Q: What is the target, and where does the binder sit on it?

A: It is the small subunit of nitrite reductase (NADH). An antibody Fv is modelled against a site made mostly of loops, rich in acidic residues but also presenting arginines and a hydrophobic patch. All structures and binding effects here are computed, so experiments might show something different.

Q: Here is the target sequence: MTLAPETLAPETSAPESPAPGTTGLKVRLRLTDDWFTACDLGALLPGRGVAALLPDGGQVALFRDRDGGLYAIDNRDPFTGAAVLSRGLTGTHRGRPFVASPLLKQRFDLTTGECLDDEEMRVETYQVQAVRAVRAL

And here is the starting Fv: VH: QVQLVQSGAEVKKPGASVKVSCKAFGYDVTRKNMHWVRQAPGQGLEWVGWIHFSLAFGRYAQKFQGRVTMTRDTSISTAYMELSRLRSDDTAVYYCARVRRSGDLQLLSWGQGTMVTVSS VL: DIQMTQSPSSVSASVGDRVTIACQASQYRRSKANWYQQRPGKAPQLLIYADSNLQSGVPSRFSGSGSGTDFTLTINSLQPEDFATYYCQQDDNALVTFGGGTKLEIK

Here is the predicted structure of the unmutated complex.
């Protein structure tokens, strides 16, 4: 899912730079009509979720794995309605990356949104990618 | 083979409460939700909420928060919906329904409905 | 918070006609829509699930589709038993919403 960023330039109207890393990269989500920039990639530590507020007032939980995989799901635990999934513990079960809700420990597949512990429950997922920072007006 | 059997019709006065039951046959209710949907005479379907048999809690439509309580007794595969402080506009048929399988909450099996009439 | 706006609220048609019923969600979700048929005095019955899949026993003259926030139910070559009320339905984070219904009447 990682975009092919040419450069890892310093922040700000940065030209393409040869430096590697997460500097200058942003995480964006596909919403119905357009992309929404949610956070800096550097804010997304492997195994630790971040909550982001959407323009419509909704919340997305963002995750990054050690291999650079990015995931975005509804932050609301569907069992309780509480917006807590970004604070859940992550792991892998039979190749499926998941987050476990901090409240009831139900596990949600980060790719599909399916609950691993209850076939009737799932969370919304979002298309997500890392891109070079673009300075809009 | 799946069957949901509901309690009989109720007539209530405004301000009272009603408790409707729904007994499930033909499947294991463990880790399953039971949904409740109502329909006023001549009107459309209105979702009330669901109760989870194993977790013993559920979620309700905002309109019913504070007036509805859903419970269950897993040992007899029965879900209950209690609606308090009844008003005449709570007159409706109340259905229980179970979902087919994962994903988009497909309400596959429905009870026969319980008519609740609220009148002075 | 999803609202489902269903149109038309009623339609008169003849046996053999083609009818299309529309449903629009107020917000996009990856969740797909379901459709129910309800005959007078009876409980609703699942007709189409996940936008386009026919429930077991549903005739092939029924079809459904969904794209973005727009969902449709089409009945080709209406039969006498198809005169009923139809509802669309979606969920958002396990909270369920129904469309207002479309009553299909014989002309």

How do they meet?

A: HC and LC mark the binder's heavy and light chains, each numbered sequentially rather than by an antibody scheme. CDR-H2 covers target Phe79, CDR-H1 and CDR-H3 face target Glu119 to Arg122, and the LC reaches target Thr32, Arg76 and Glu124. Each design is compared with the parent sequence, meaning the best so far.

Q: How do HC p.Lys32His and HC p.Asn33Tyr affect affinity?

A: Predicted affinity falls sharply. In the parent's CDR-H1, Lys32 forms a salt bridge with target Glu119, and Asn33 makes a backbone hydrogen bond to target Glu120. The variant cannot be placed reliably. Losing positive charge and adding bulk beside this acidic loop may both hurt.

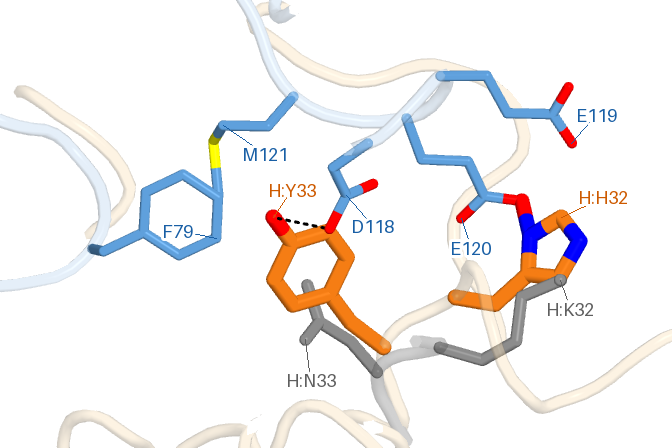
HC p.Lys32His and p.Asn33Tyr, with old side chains gray, new ones orange, and target residues, including Glu119 and Glu120, blue. Only one of the repeated predictions is pictured each time, with dashes for its possible hydrogen bonds; only those that persist from model to model count as bonds in the text.

Q: Would HC p.Arg31Lys with HC p.Phe57Leu bind less well than the parent sequence?

A: No, it is predicted to bind better, and both edits carry forward. HC Arg31 only grazes target Asp117 and Asp118, and lysine has no lasting contact. In CDR-H2, Phe57 rests against target Phe79, Thr80 and Leu104, while leucine keeps just Phe79. HC Lys32 also loses its packing against target Glu120, and HC Gly103 its backbone bond to target Arg122. These contacts do not explain the gain.

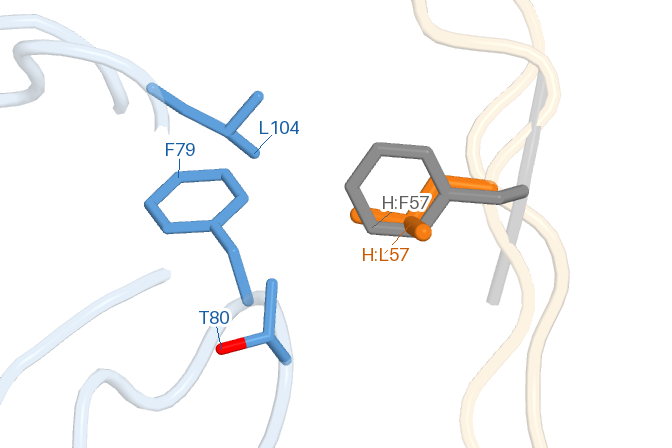
HC p.Phe57Leu beside target Phe79, Thr80 and Leu104.

Q: Is HC p.Leu55Asn with HC p.Asp104Glu a stronger binder, a weaker one, or unchanged?

A: Much weaker, by prediction. The parent's Leu55 lies against target Phe79, and its Asp104 pairs with target Arg122. No dependable pose emerges for the variant. Asparagine puts a polar group at a hydrophobic contact, while glutamate lengthens a salt-bridging side chain, and either could be responsible.

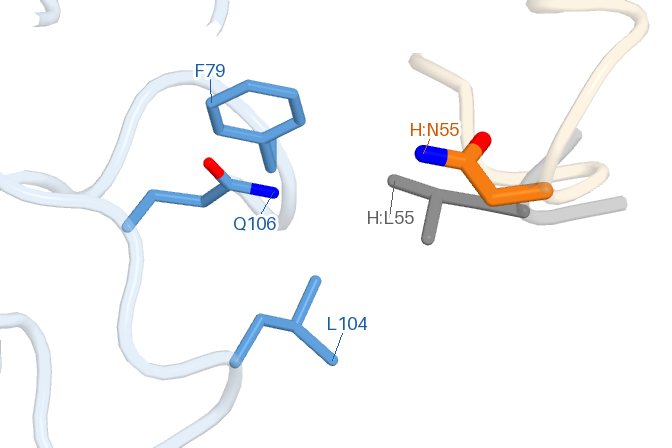
HC p.Leu55Asn, overlaid on the parent's pose, with target Phe79, Leu104 and Gln106.

Q: What do HC p.Val99Tyr and LC p.Asn93Gln do to affinity?

A: Modelled affinity drops steeply. Tyrosine in CDR-H3 touches target Glu120, as valine does. Glutamine in CDR-L3 keeps asparagine's hydrogen bond to the target Arg76 backbone and adds one to that of Glu124, but trades packing against Arg76 and Pro78 for Asp74 and Val123. HC Arg101 gains contact with target Glu120 while approaching the like-charged Arg122. The larger side chains may distort the fit despite the added bonds.

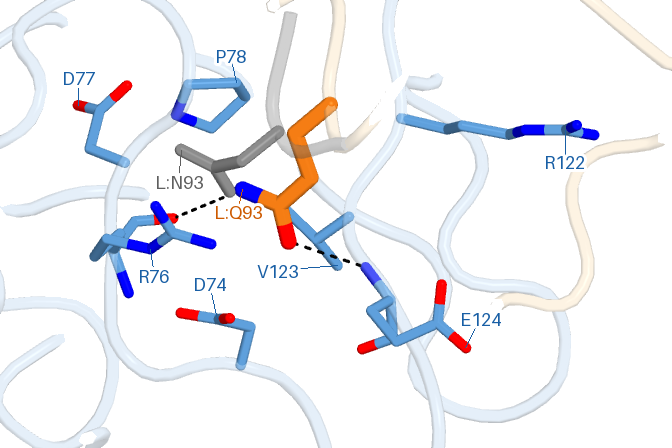
LC p.Asn93Gln among target Asp74, Arg76, Pro78, Val123 and Glu124.

Q: Would HC p.Ser102Tyr with LC p.Arg29Ile bind less well?

A: Yes, far less well in the model. In the parent, HC Ser102 touches target Glu119, and LC Arg29 lies against target Glu124, though near Arg76. The variant's placement is uncertain. Tyrosine may crowd the loop, or the arginine may suit its acidic surroundings despite that positive neighbour.

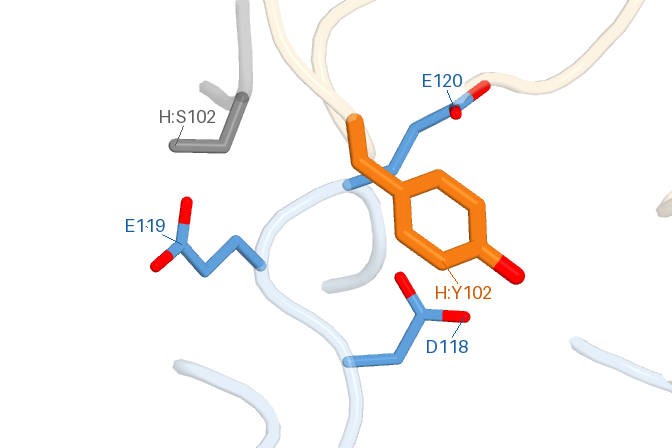
HC p.Ser102Tyr, overlaid on the parent's pose, with target Asp118, Glu119 and Glu120.

Q: Where does HC p.Arg59Leu with HC p.Gly103Leu belong: stronger, weaker or no change?

A: Its predicted binding is far weaker. The parent's Arg59 touches target Pro78 and hydrogen-bonds to its backbone, which a leucine side chain cannot do. HC Gly103 skims target Glu119, Glu120 and Arg122, perhaps leaving little room for a side chain. With no trustworthy pose, both explanations are tentative.

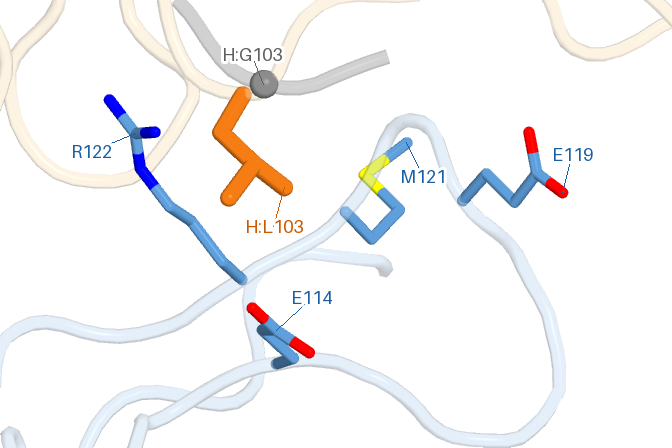
HC p.Gly103Leu, overlaid on the parent's pose, with target Glu119, Met121 and Arg122.

Q: Evaluate the effect of HC p.His35Arg and HC p.Trp50Val on affinity.

A: Computed affinity decreases greatly. HC His35 hardly reaches target Glu120, whereas arginine forms a salt bridge with it. Valine, however, gives up the tryptophan's packing against target Phe79 and Met121, and the hydrogen bond to target Asp118 passes from HC His52 to HC Asn33. The new charge pair probably cannot replace a broad aromatic surface.

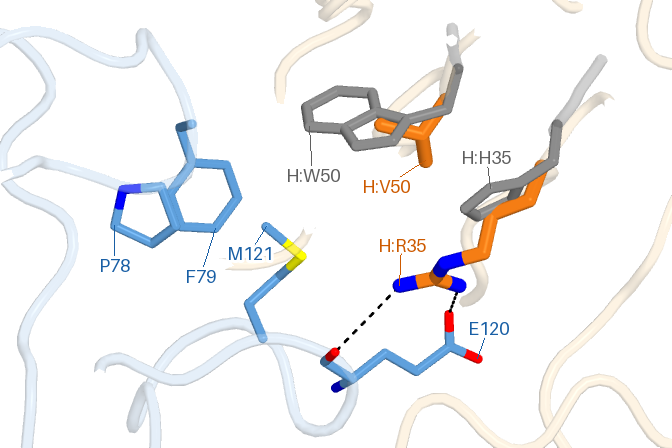
HC p.His35Arg and p.Trp50Val with target Pro78, Phe79, Glu120 and Met121.

Q: Would LC p.Arg30Asn with LC p.Asp91Leu bind less well than the parent sequence?

A: Yes, it is expected to bind less well. Asparagine in CDR-L1 preserves the backbone bond to target Glu124 and still hydrogen-bonds to Thr125. Leucine in CDR-L3 loses Asp91's salt bridge with target Arg122, and the bridge from HC Asp104 goes too. Depriving that arginine of both partners is a plausible cause.

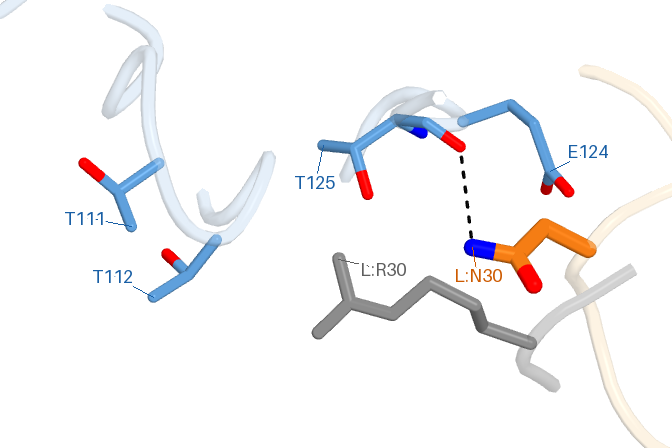
LC p.Arg30Asn near target Glu124 and Thr125.

Q: Sort HC p.Gly103Ser with LC p.Asp92Lys: stronger, weaker or no change?

A: A much weaker binder, as modelled. HC Ser103, like glycine, only brushes target Arg122. LC Asp92 forms a salt bridge with target Arg76 despite nearby Asp74 and Glu124, while lysine finds no stable partner. The charge reversal seems the likelier cause, although HC Ser102 also loses touch with target Glu119.

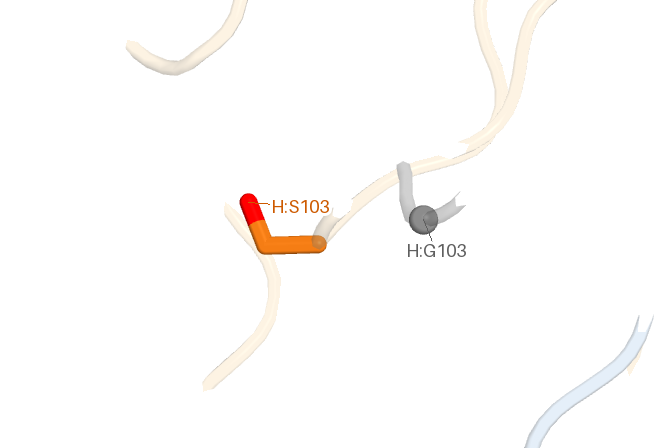
HC p.Gly103Ser, with the parent overlaid on the variant's pose and no target residue near enough to draw.

Q: How does affinity respond to HC p.Leu57Asp and LC p.Tyr28Trp?

A: It is predicted to fall a long way. The parent's HC Leu57 contacts target Phe79, and LC Tyr28 contacts target Thr32. The variant has no convincing placement. A carboxylate should suit the Phe79 ring less than leucine or phenylalanine does, though the bulkier tryptophan may contribute.

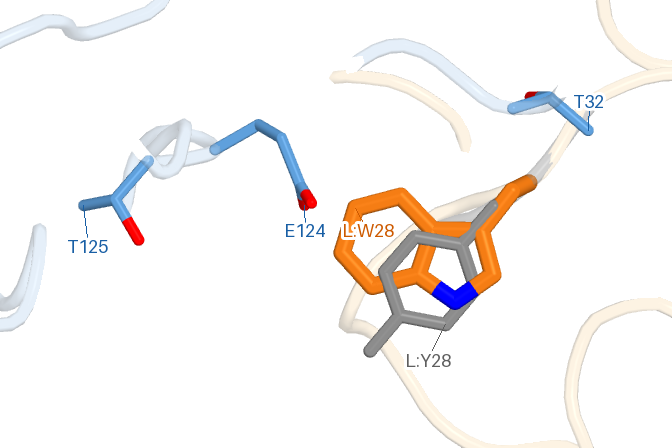
LC p.Tyr28Trp, overlaid on the parent's pose, with target Thr32, Glu124 and Thr125.

Q: Would HC p.Lys32Arg with LC p.Arg29Val bind less well?

A: Yes, far less well by prediction. HC Lys32 only grazes target Glu120 in this parent, while LC Arg29 rests on target Glu124. The new contacts cannot be established. Since the HC edit preserves charge, suspicion falls on again replacing LC Arg29 with a branched hydrophobic residue, though neither design isolates that change.

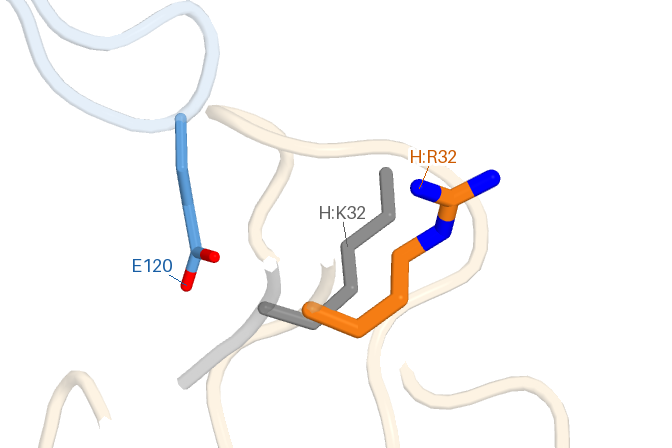
HC p.Lys32Arg, overlaid on the parent's pose, with target Glu120.

Q: What effect do HC p.Asn33Thr and LC p.Tyr28His have on affinity?

A: Predicted affinity increases, and both edits join the parent sequence. Threonine keeps asparagine's hydrogen bonds to target Glu120, with less packing. Histidine retains tyrosine's contact with target Thr32 and adds a hydrogen bond. HC Lys32 and Gly103 regain their contacts with target Glu120 and Arg122, while some with Pro78, Glu119 and Thr125 lapse. Compact polar side chains may fit better, but neither edit earns the credit alone.

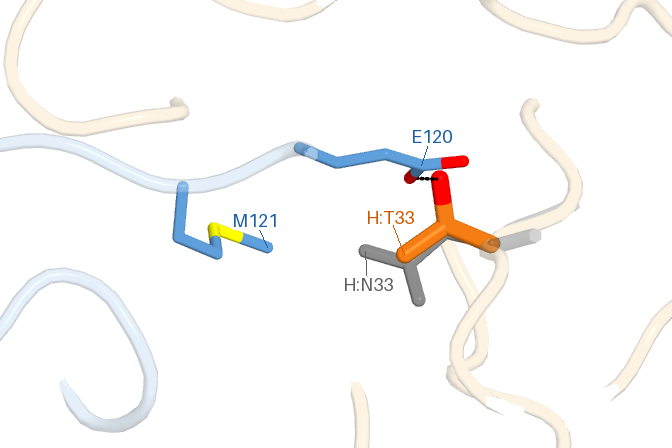
HC p.Asn33Thr beside target Glu120 and Met121.

Q: Is LC p.Asp92Leu with LC p.Asn93Ile stronger, weaker or unchanged?

A: Far weaker, according to the model. CDR-L3 loses both its salt bridge to target Arg76 and its hydrogen bond to that residue's backbone. Leucine makes no consistent contact, and isoleucine lies against target Arg122 instead. LC Arg30 gains a salt bridge with target Glu124, apparently too little to replace the polar hold on Arg76.

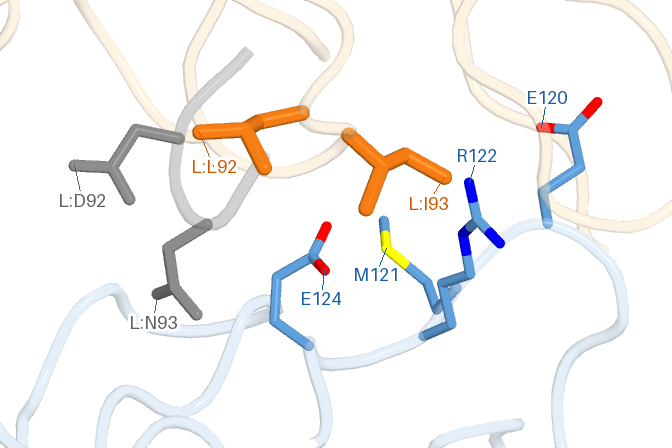
LC p.Asp92Leu and p.Asn93Ile near target Glu120, Met121, Arg122 and Glu124, with the parent overlaid on the variant's pose.

Q: Would HC p.Asp104Ser with LC p.Arg30Leu bind less well than the parent sequence?

A: No, it is expected to bind better, and both edits are kept. Serine gives up the salt bridge with target Arg122. Leucine retains the backbone bond to target Glu124 and extends its packing to Arg122 and Thr125. HC His52 and Arg59 gain packing against target Phe79 and Pro78, while HC Gly103 loses its backbone bond and LC His28 its packing. Leucine's fit against the carbon-rich parts of polar side chains may help outweigh the losses.

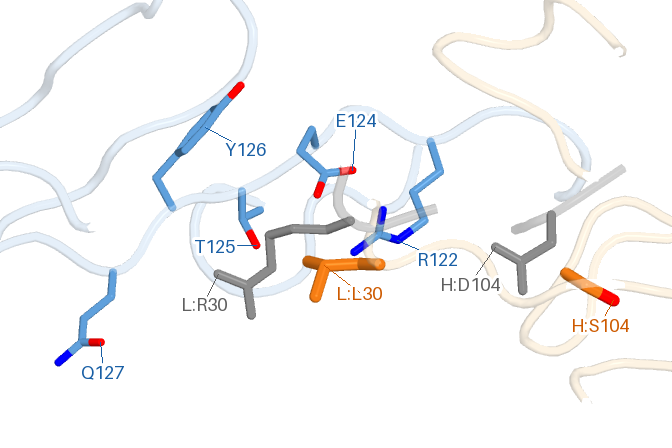
LC p.Arg30Leu and HC p.Asp104Ser with target Arg122, Glu124 and Thr125.

Q: How would you class HC p.Arg59Gly with LC p.Asp92Ile: stronger, weaker or no change?

A: Much weaker in the predictions. In this parent, HC Arg59 spans target Pro78, Phe79 and Thr80 and bonds to the Pro78 backbone, while LC Asp92 pairs with target Arg76. The variant has no reliable pose, plausibly because neither replacement can supply those polar interactions.

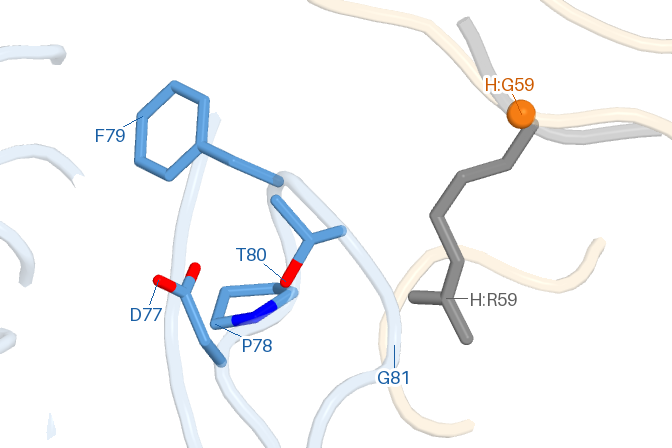
HC p.Arg59Gly, overlaid on the parent's pose, with target Pro78, Phe79 and Thr80.

Q: How do HC p.Trp50Phe and HC p.Val99Tyr affect affinity?

A: Computed affinity decreases. Phenylalanine only skims target Phe79 and Met121, which tryptophan packs against. Tyrosine keeps valine's contact with target Glu120, but HC Thr33 loses its hydrogen bonds there, even as HC Lys32 gains a salt bridge. The smaller ring, crowding around Glu120, or both may account for it.

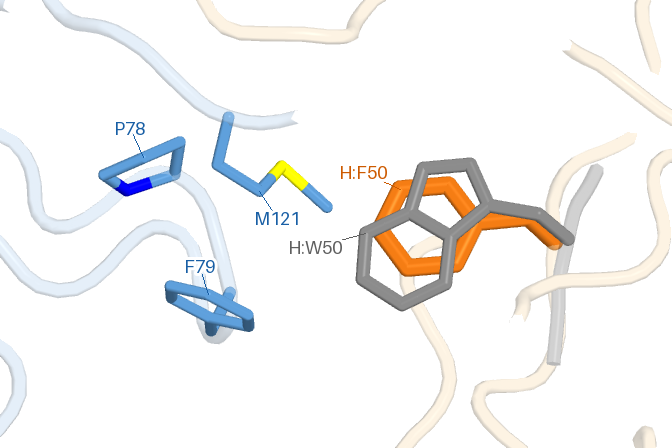
HC p.Trp50Phe beside target Pro78, Phe79 and Met121.

Q: Which design comes out best overall?

A: The one combining HC p.Arg31Lys, p.Asn33Thr, p.Phe57Leu and p.Asp104Ser with LC p.Tyr28His and p.Arg30Leu. It is predicted to bind far better than the start, with a confidently modelled interface.

Its sequence is: VH: QVQLVQSGAEVKKPGASVKVSCKAFGYDVTKKTMHWVRQAPGQGLEWVGWIHFSLALGRYAQKFQGRVTMTRDTSISTAYMELSRLRSDDTAVYYCARVRRSGSLQLLSWGQGTMVTVSS VL: DIQMTQSPSSVSASVGDRVTIACQASQHRLSKANWYQQRPGKAPQLLIYADSNLQSGVPSRFSGSGSGTDFTLTINSLQPEDFATYYCQQDDNALVTFGGGTKLEIK

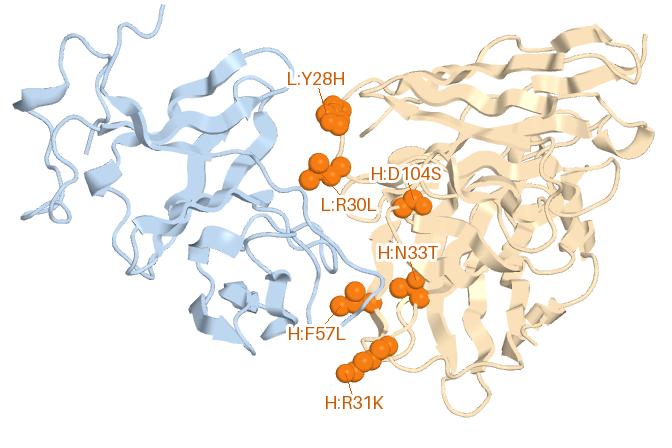
The whole final complex, with the target pale blue, the binder pale orange and side chains that differ from the start as orange spheres.

Q: What does this target want from a binder?

A: The predictions favor hydrophobic cover for target Phe79 and Met121, from tryptophan at HC 50 and leucines at HC 55 and 57, with HC Arg59 bonding to the target Pro78 backbone. Along target Asp118 to Glu120, they favor positive HC Lys32, hydrogen bonding from HC Thr33 and His52, and compact HC Val99. Target Arg76 is best met by acidic LC Asp92 and the short amide of LC Asn93, and the Glu124 region by LC Arg29 and Leu30. The salt bridge from HC 104 appears dispensable in that setting.

They disfavor bulky replacements at HC 33, 99, 102 and 103, a smaller residue at HC 50, polar residues at HC 55 and 57, and removing HC Arg59, LC Arg29 or LC Asp92 merely because a like charge is nearby. Since the edits come in pairs, each single-position preference remains an inference.